# Designing a minibinder against a Burkholderiales mitomycin resistance protein

The site on this mitomycin resistance protein from Burkholderiales poses a mixed chemical problem. It presents large tryptophan rings, charged side chains and exposed backbone close together. A binder has to cover the nonpolar surface while finding partners for the polar groups that it takes out of water.

Target sequence: MNSAVECEMVIKAPKAATAAECKTLEQLPNIGPSLAADLRLIGIREPRELRGKDAFVLYQKLCAATGQRQDPCVLDTFMAATDFMSGAAAAPWWKYTPQRKLLFGQLT

Starting minibinder, 94 residues: ESIIEKLIKFLEKLAKKFGKKKLLNAIEKFIEMLENGKDPQDAIEELEEFLGEENVDKFMELMMKLFGGDFNRKKFIKVLKIVLKKLKKKLKKQ

Structure prediction before any mutation:
């Protein structure tokens, strides 16, 4: 595998069990190098900056910053990350799809 | 043992328990739903009706480990097609 593909496949699982232990964006649940870079693009540099943030606002900022509508699963991922930094247990992004549909309707 | 090898072994166990043809068809439907822009949760729910939530959670966990945790629809579909091809070869040998 070339280095670009290896980077995408060799992302370490987040070690942070709690918000207090989470020091880097890549330690967030569901966040690898690509999404960590996206968060930095929209001004989020450290996990604690996600506490109290609105996941939909982050999603909208990313769409605006890239000039492209992002996959709705990115919003699910941001919902999981902001919940985690606010004290929720780590959960997979796909468990957030029902809540996203309830709160924001069908984005697709 | 690589993540893809673990995933193939897991899917082989599921194929033995739930039926080779049924499992392969379910995975093909999952790919089709994602290609048509459906939320992965919709496809996950269909698999859960067949395999149960615990097995599907493990399937998704292993798939996401192949990407290092970042979901990307296009890459997920591409990799799942590769997994399906490898699984078909393994099941045919049995």
């Amino acid at each position: 595998m070339n280095s670009a593909v290896e980077c995408e496949m060799v992302i370490k699982a987040p070690k942070a069990a709690t918000a207090a232990e989470c020091k880097t964006l890549e330690q967030l649940p569901n966040i690898g190098p690509s999404l960590a870079a996206d968060l930095r693009l929209i001004g989020i540099r450290e996990p604690r900056e996600l506490r109290g943030k609105d996941a939909f606002v982050l999603y909208q900022k990313l769409c605006a910053a890239t000039g492209q509508r992002q996959d709705p699963c990115v919003l699910d991922t941001f919902m999981a990350a902001t919940d985690f930094m606010s004290g929720a247990a780590a959960a997979p992004w796909w468990k957030y799809t029902p809540q996203r549909k309830l709160l924001f309707g069908q984005l697709t | 043992e690589s993540i893809i090898e673990k995933l193939i072994k897991f899917l082989e166990k599921l194929a033995k328990k739930f039926g080779k043809k049924k499992l392969l068809n379910a995975i093909e439907k999952f790919i089709e739903m994602l290609e048509n822009g459906k939320d992965p949760q919709d496809a996950i729910e269909e698999l859960e009706e067949f395999l149960g939530e615990e097995n599907v959670d493990k399937f998704m966990e292993l798939m996401m480990k192949l990407f290092g945790g970042d979901f990307n629809r296009k890459k997920f579909i591409k990799v799942l097609k590769i997994v399906l091809k490898k699984l078909k070869k393994k099941l045919k040998k049995q």

All structures and outcomes here are computed, and none has been checked by experiment.

The starting binder faces the target with helices 3 and 4, nearby loops and the beginning of helix 5. Each mutant is built on the best design so far, called the baseline, and compared with it. Replacements are always in the binder, and target residues are identified as such.

## 1. Q41G

With Q41G, predicted affinity is much higher. Gln41, in helix 3, rests against target Thr97 and Pro98, whereas glycine only brushes target Trp93 and Thr97. Binder Asp42 now leans on target Lys101, and binder Asp39 comes near the like charge of target Asp76. Removing the side chain may let the helix settle better, despite that possible repulsion. This mutant becomes the baseline.

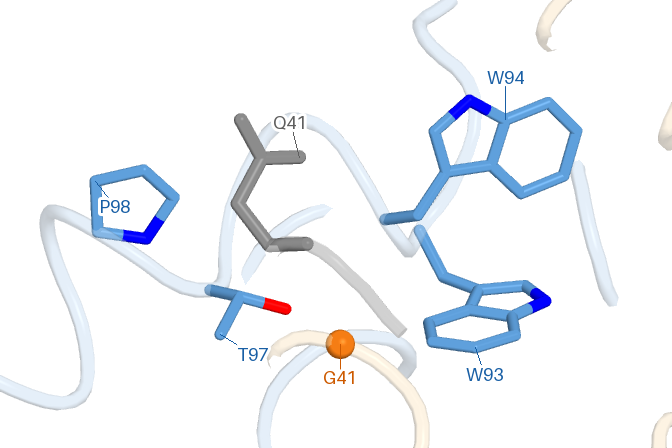
Q41G is shown with the old side chain in gray, the new residue in orange and target Trp93, Trp94, Thr97 and Pro98 in blue. Only one of the repeated predictions is pictured each time, with dashes for its possible hydrogen bonds; some don't hold up in repeat predictions, and the text doesn't count them.

## 2. E53D and R73Y

Together, E53D and R73Y are predicted to be severely damaging. In helix 4, the shorter Asp53 loses the salt bridge that glutamate makes with target Lys95. In helix 5, Tyr73 still touches target Asp71 but cannot pair with its charge as arginine does. The lost charge pairs plausibly explain the drop, although this mutant cannot apportion it. Neither replacement is kept.

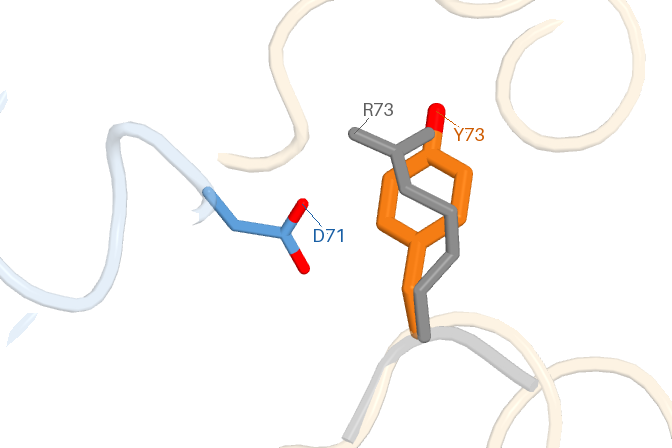
R73Y is shown beside target Asp71.

## 3. M64W and V79F

The mutant carrying M64W and V79F is expected to be a weaker binder. Met64, in helix 4, lies against target Trp94; tryptophan keeps that contact, reaches target Pro92 and hydrogen-bonds to target Asn30. In helix 5, Phe79 meets target Val5 and Met9, where valine has no lasting partner.

The binder also shifts. Its Gly69 gains a backbone hydrogen bond with target Asn30, and its Asp70 gains salt bridges with target Lys12 and Lys15. However, binder Asp42, Glu53 and Asp57 lose interactions with target Lys101, Lys95 and Trp94, respectively. The added bulk seems to disturb more than it contributes, and the baseline stands.

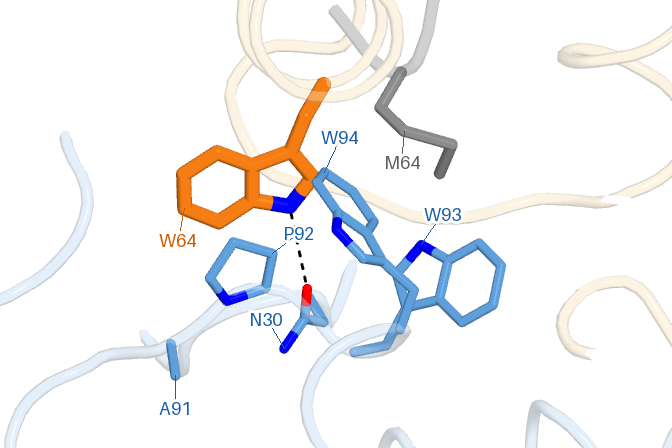
M64W appears with target Asn30, Pro92, Trp93 and Trp94.

## 4. I3T

I3T leaves predicted affinity about the same. Neither isoleucine nor the smaller, more polar threonine makes a lasting target contact from this position in helix 1, which fits the lack of effect. Ile3 stays.

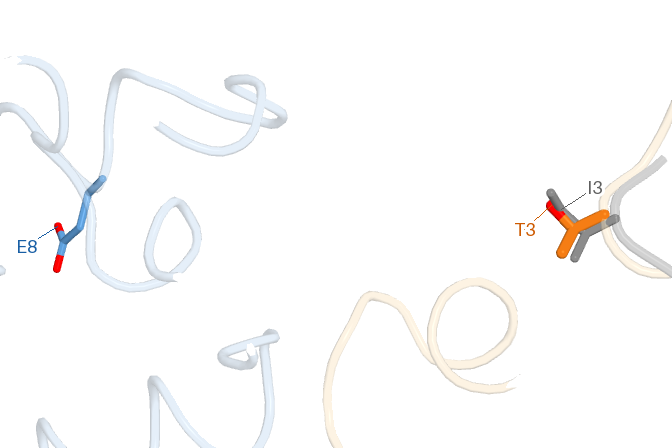
I3T is drawn with target Glu8.

## 5. G68E

G68E is predicted to be tolerated, without a gain. Loop residue Gly68 grazes target Gly32 and Pro33, while glutamate rests on that proline and forms a salt bridge with target Lys12. Such a charge pair may only just repay the cost of shedding water and ordering a flexible side chain. The baseline keeps glycine.

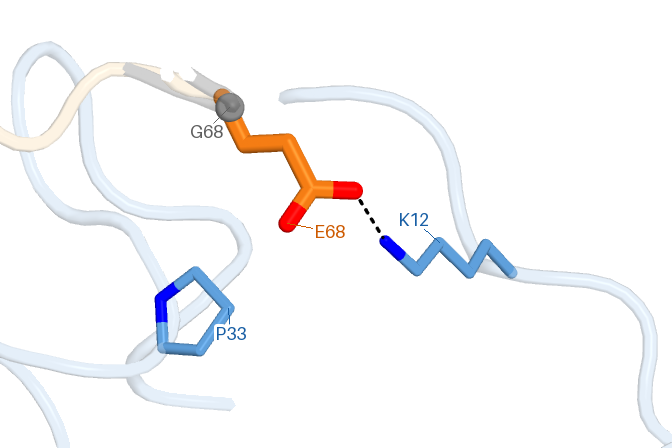
G68E is shown with target Lys12 and Pro33.

## 6. E61I and N72V

With E61I and N72V, the design is more likely to bind, by the model. Glu61, in helix 4, hardly reaches target Trp94, whereas isoleucine sits against it. In the loop, Asn72 has no stable partner and valine lightly touches target Ser34. Binder Asp42 loses its close packing with target Lys101.

Putting a hydrocarbon in place of a charge beside tryptophan is chemically reasonable, but either replacement could be responsible for the gain. Both enter the new baseline.

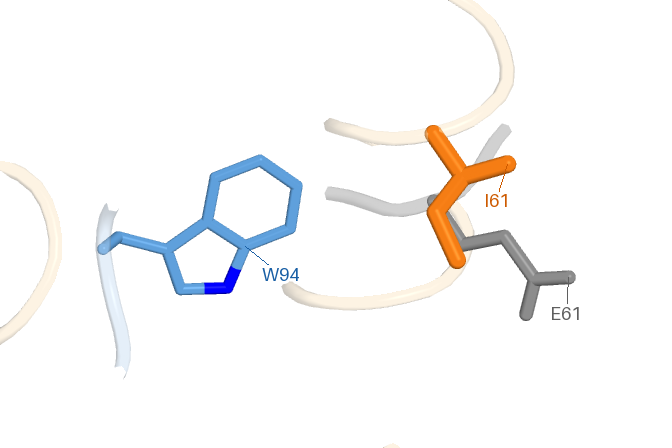
E61I appears beside target Trp94.

## 7. K6R

Predicted affinity hardly moves with K6R. This replacement preserves a positive charge in helix 1, and neither side chain engages the target consistently. It is not carried forward.

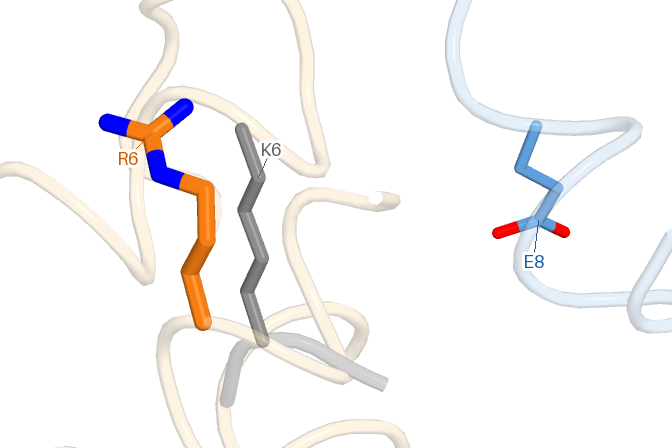
K6R is drawn with target Glu8.

## 8. F10L

F10L is expected to bind about as well as the baseline. Position 10, also in helix 1, has no sustained target contact with either residue. Leucine is probably hydrophobic enough to fill the ring's role within the binder, but Phe10 is retained.

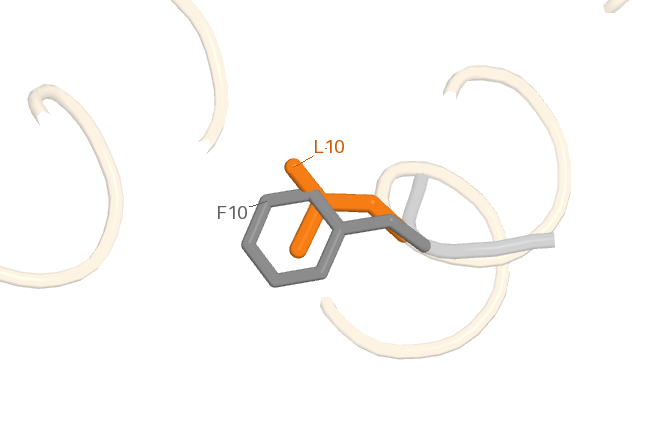
F10L is shown with no target residue near enough to draw.

## 9. G68Q

By the model, G68Q makes binding neither more nor less likely. Glutamine lies against target Pro33, replacing glycine's glancing contacts with target Lys15, Ile31, Gly32 and Pro33. As with glutamate, there appears to be room for a side chain here but little reward for it. Gly68 remains.

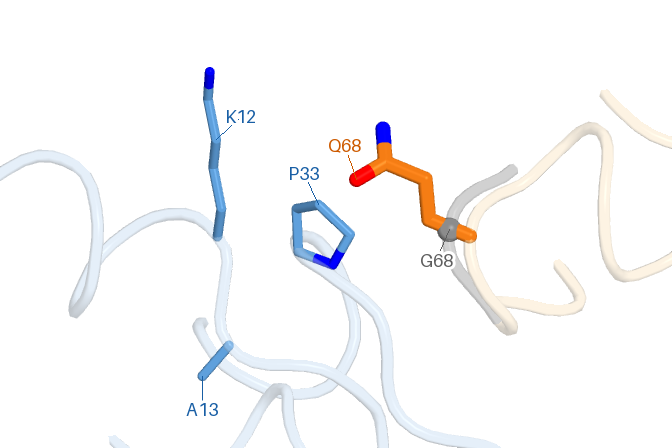
G68Q appears with target Lys12, Ala13 and Pro33.

## 10. K6Y

K6Y is predicted to be neutral. Tyrosine removes a charge and adds an aromatic ring, yet like lysine and arginine it finds no regular partner on the target. This helix 1 position seems to lie outside the working interface, and the baseline is unchanged.

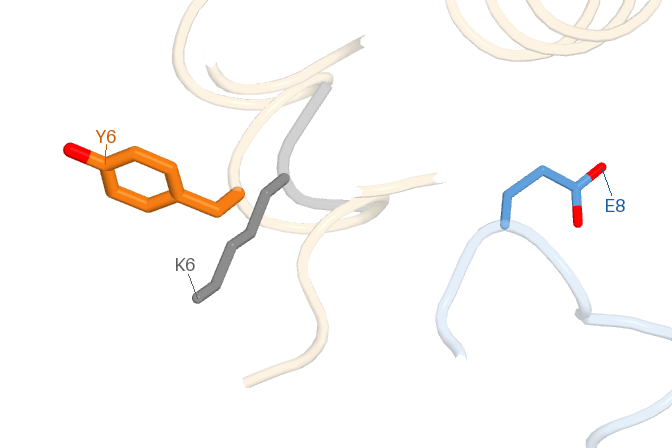
K6Y is shown with target Glu8.

## 11. D39M and I44A

Combining D39M with I44A makes the design far less likely to bind, by the model. In the baseline, loop residue Asp39 touches target Pro72 and forms a salt bridge with target Arg100, though it also lies near target Asp76. Ile44, in helix 3, contacts target Trp93 and Trp94.

The mutant cannot be placed on the target with confidence, so its contacts are unknown. Giving up a charge pair and nonpolar bulk at once is a plausible cause, but their shares cannot be separated. Both replacements are discarded.

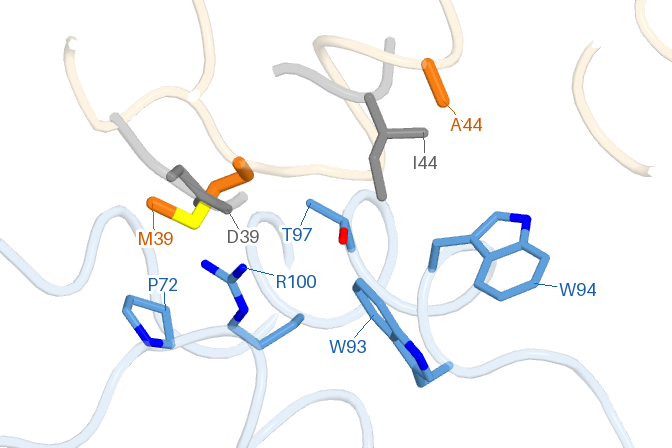
D39M and I44A are drawn with target Pro72, Trp93, Trp94, Thr97 and Arg100.

## 12. I61S

I61S has little effect on predicted affinity. Serine only skims target Trp94, where isoleucine makes firm contact. Elsewhere, target Ile31 gains a backbone hydrogen bond with binder Gly69 and a contact with binder Asp70.

Those additions may compensate, or the gain in mutant 6 may owe more to removing Glu61 or adding Val72 than to isoleucine itself. Either way, a large hydrophobic residue seems optional here. Ile61 stays in the baseline.

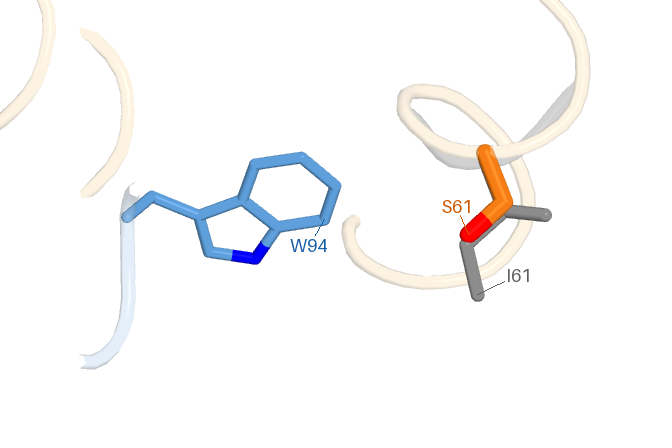
I61S is shown beside target Trp94.

## 13. E48D and F71I

Predicted affinity is lower with E48D and F71I. Shortening Glu48, in helix 3, removes faint contacts with target Trp94 and Lys95. In the loop, Ile71 meets target Cys73 and Trp93, just as phenylalanine does. The contacts alone therefore explain little. A flat ring may fit this surface better than a branched chain, but that replacement is not tested alone. The pair is set aside.

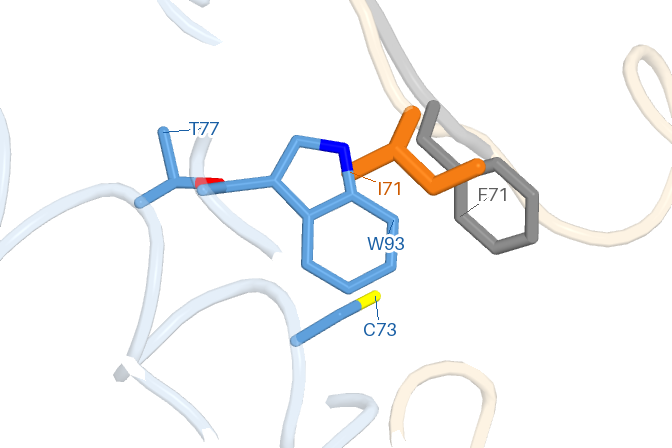
F71I appears with target Cys73, Thr77 and Trp93.

## 14. I44T and E53D

The pairing of I44T and E53D is predicted to be tolerated, leaving the design level with the baseline. Thr44 keeps isoleucine's contact with target Trp94 but not with target Trp93, and Asp53 again loses the salt bridge to target Lys95.

That bridge thus looks dispensable, which points to R73Y as the likelier problem in mutant 2. The inference is indirect, since the baseline and the accompanying replacement both differ. Neither change is adopted.

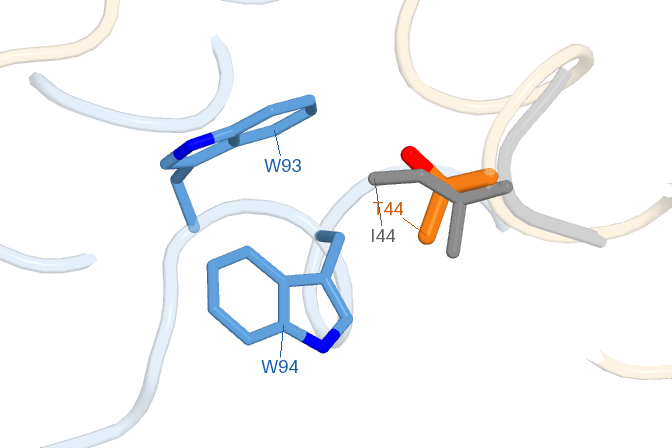
I44T is drawn with target Trp93 and Trp94.

## 15. E1D and D42A

With E1D and D42A, expected binding strength is essentially unchanged. The binder's first residue has no lasting target contact in either form. In helix 3, Ala42 gives up aspartate's salt bridge with target Lys101 and only grazes that lysine and target Thr97. Binder Glu45 now pairs with the lysine instead, suggesting that neighboring acids can cover for each other. The baseline is kept.

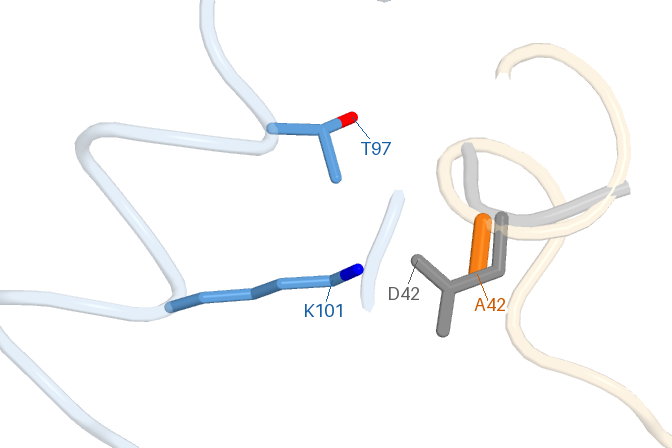
D42A is shown with target Thr97 and Lys101.

## 16. G69H

The G69H mutant is about as likely to bind as the baseline, by the model. Loop residue Gly69 lightly touches target Lys15, Asn30, Ile31 and Gly32, while histidine settles against the lysine. The loop apparently accommodates the ring without profiting from it, and glycine is retained.

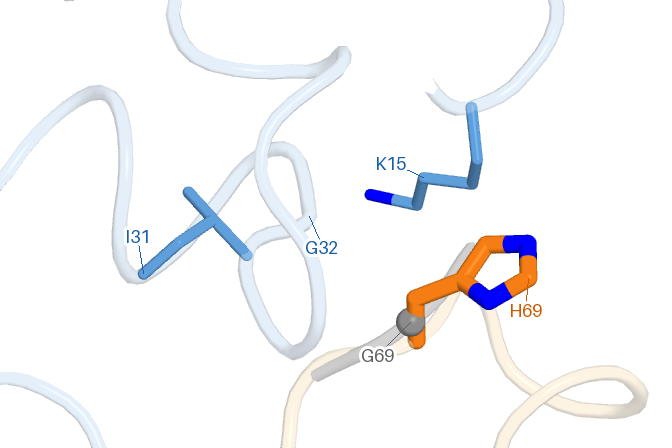
G69H appears with target Lys15, Ile31 and Gly32.

## 17. D70N

D70N is expected to give a much weaker binder. Loop residue Asp70 nestles against target Gly32, Ser34 and Leu35 and hydrogen-bonds to their backbone. Asparagine keeps the glycine and leucine interactions but loses those with the serine. Renewed packing between binder Asp42 and target Lys101 does not make up the difference.

This part of the target runs from a loop into a helix, where backbone NH groups often welcome a negative charge. Asparagine is nearly the same size as aspartate, but it is neutral and swaps an acceptor oxygen for a donor NH2 group. That mismatch probably explains the large effect of this single replacement. Asp70 stays.

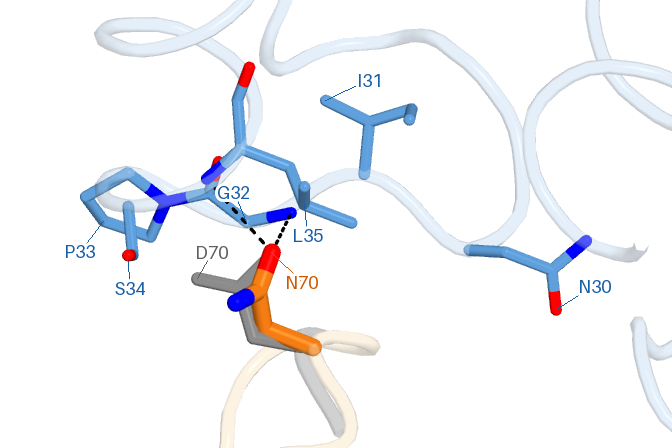
D70N is drawn with the target stretch from Asn30 to Leu35.

## 18. G69T and R73K

Predicted affinity is far lower with G69T and R73K. Thr69 turns glycine's light contact with target Gly32 into a hydrogen bond to its backbone. Lys73 preserves the salt bridge with target Asp71 but loses arginine's packing against it, and binder Asp42 gains packing with target Lys101.

These contacts do not readily account for so large a drop. Branched threonine might strain the loop in a way that histidine does not, or arginine's broad guanidinium group might matter beyond its charge. Neither replacement is kept.

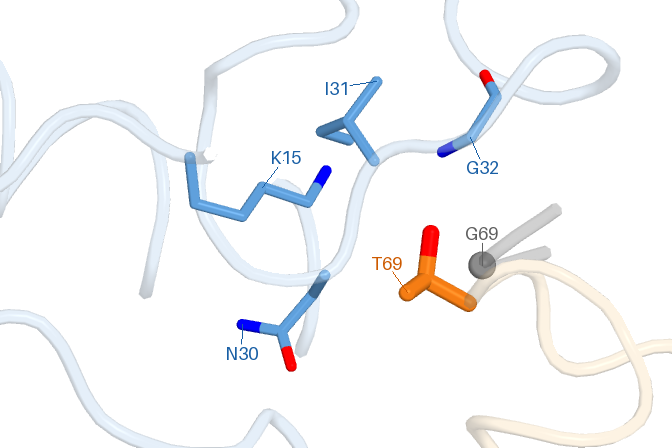
G69T is shown with target Lys15, Asn30, Ile31 and Gly32.

## 19. E48F

E48F makes no appreciable difference to predicted affinity. Glu48 brushes target Trp94 and Lys95, and phenylalanine only brushes the tryptophan. This helix 3 position may be too peripheral for a ring to bury useful surface. The baseline stands.

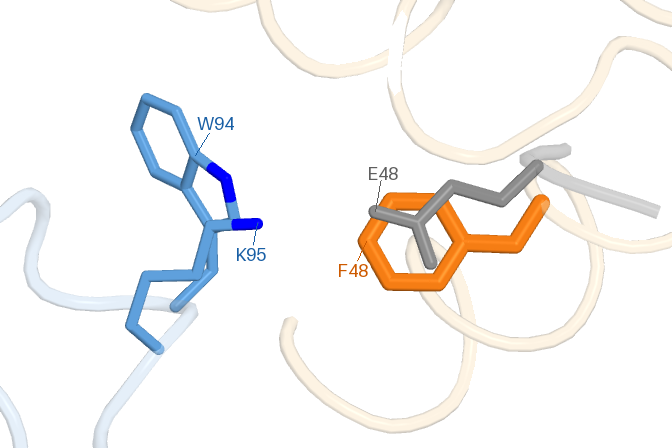
E48F appears with target Trp94 and Lys95.

## The final design

The best design overall is mutant 6, which carries Q41G, E61I and N72V. Its predicted affinity is much higher than that of the starting binder, and its interface is modelled with confidence.

Final sequence: ESIIEKLIKFLEKLAKKFGKKKLLNAIEKFIEMLENGKDPGDAIEELEEFLGEENVDKFMILMMKLFGGDFVRKKFIKVLKIVLKKLKKKLKKQ

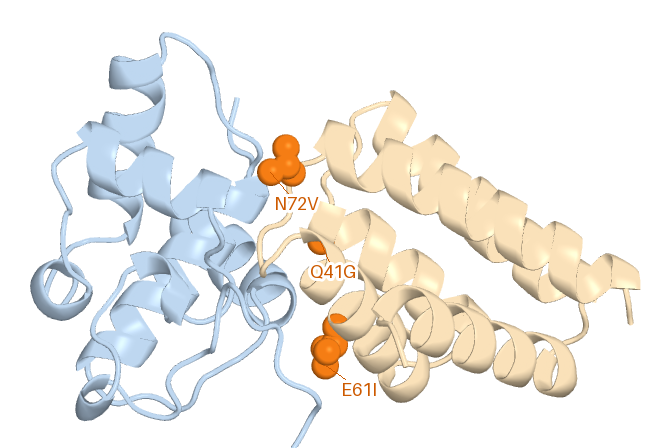
The whole final complex is shown with the target in pale blue, the binder in pale orange and the side chains that differ from the start as orange spheres.

## What this target wants from a binder

The predictions most clearly favor aspartate at binder position 70, facing the backbone of target Gly32, Ser34 and Leu35, and glycine over glutamine at position 41, near target Thr97.

Around target Cys73, Trp93 and Trp94, the favored design presents a nonpolar surface made of binder Pro40, Ile44, Met60, Ile61, Met64 and Phe71. Ile61 and Val72 are favored as a pair, although serine is tolerated at 61, as is threonine at 44. Among the charges, the predictions support keeping binder Arg73 against target Asp71 and binder Asp39 against target Arg100, with the caution that both are tested only in double mutants. The salt bridges from binder Asp42 and Glu53 look easier to spare.

The predictions argue against neutralizing Asp70, adding bulk at 64 and 79 together, and the combinations D39M with I44A, E48D with F71I, E53D with R73Y, and G69T with R73K. The replacements tried in helix 1 and at position 68 bring no predicted benefit. At this site, a well-seated interface with matched charges appears to count for more than extra contacts around its edge.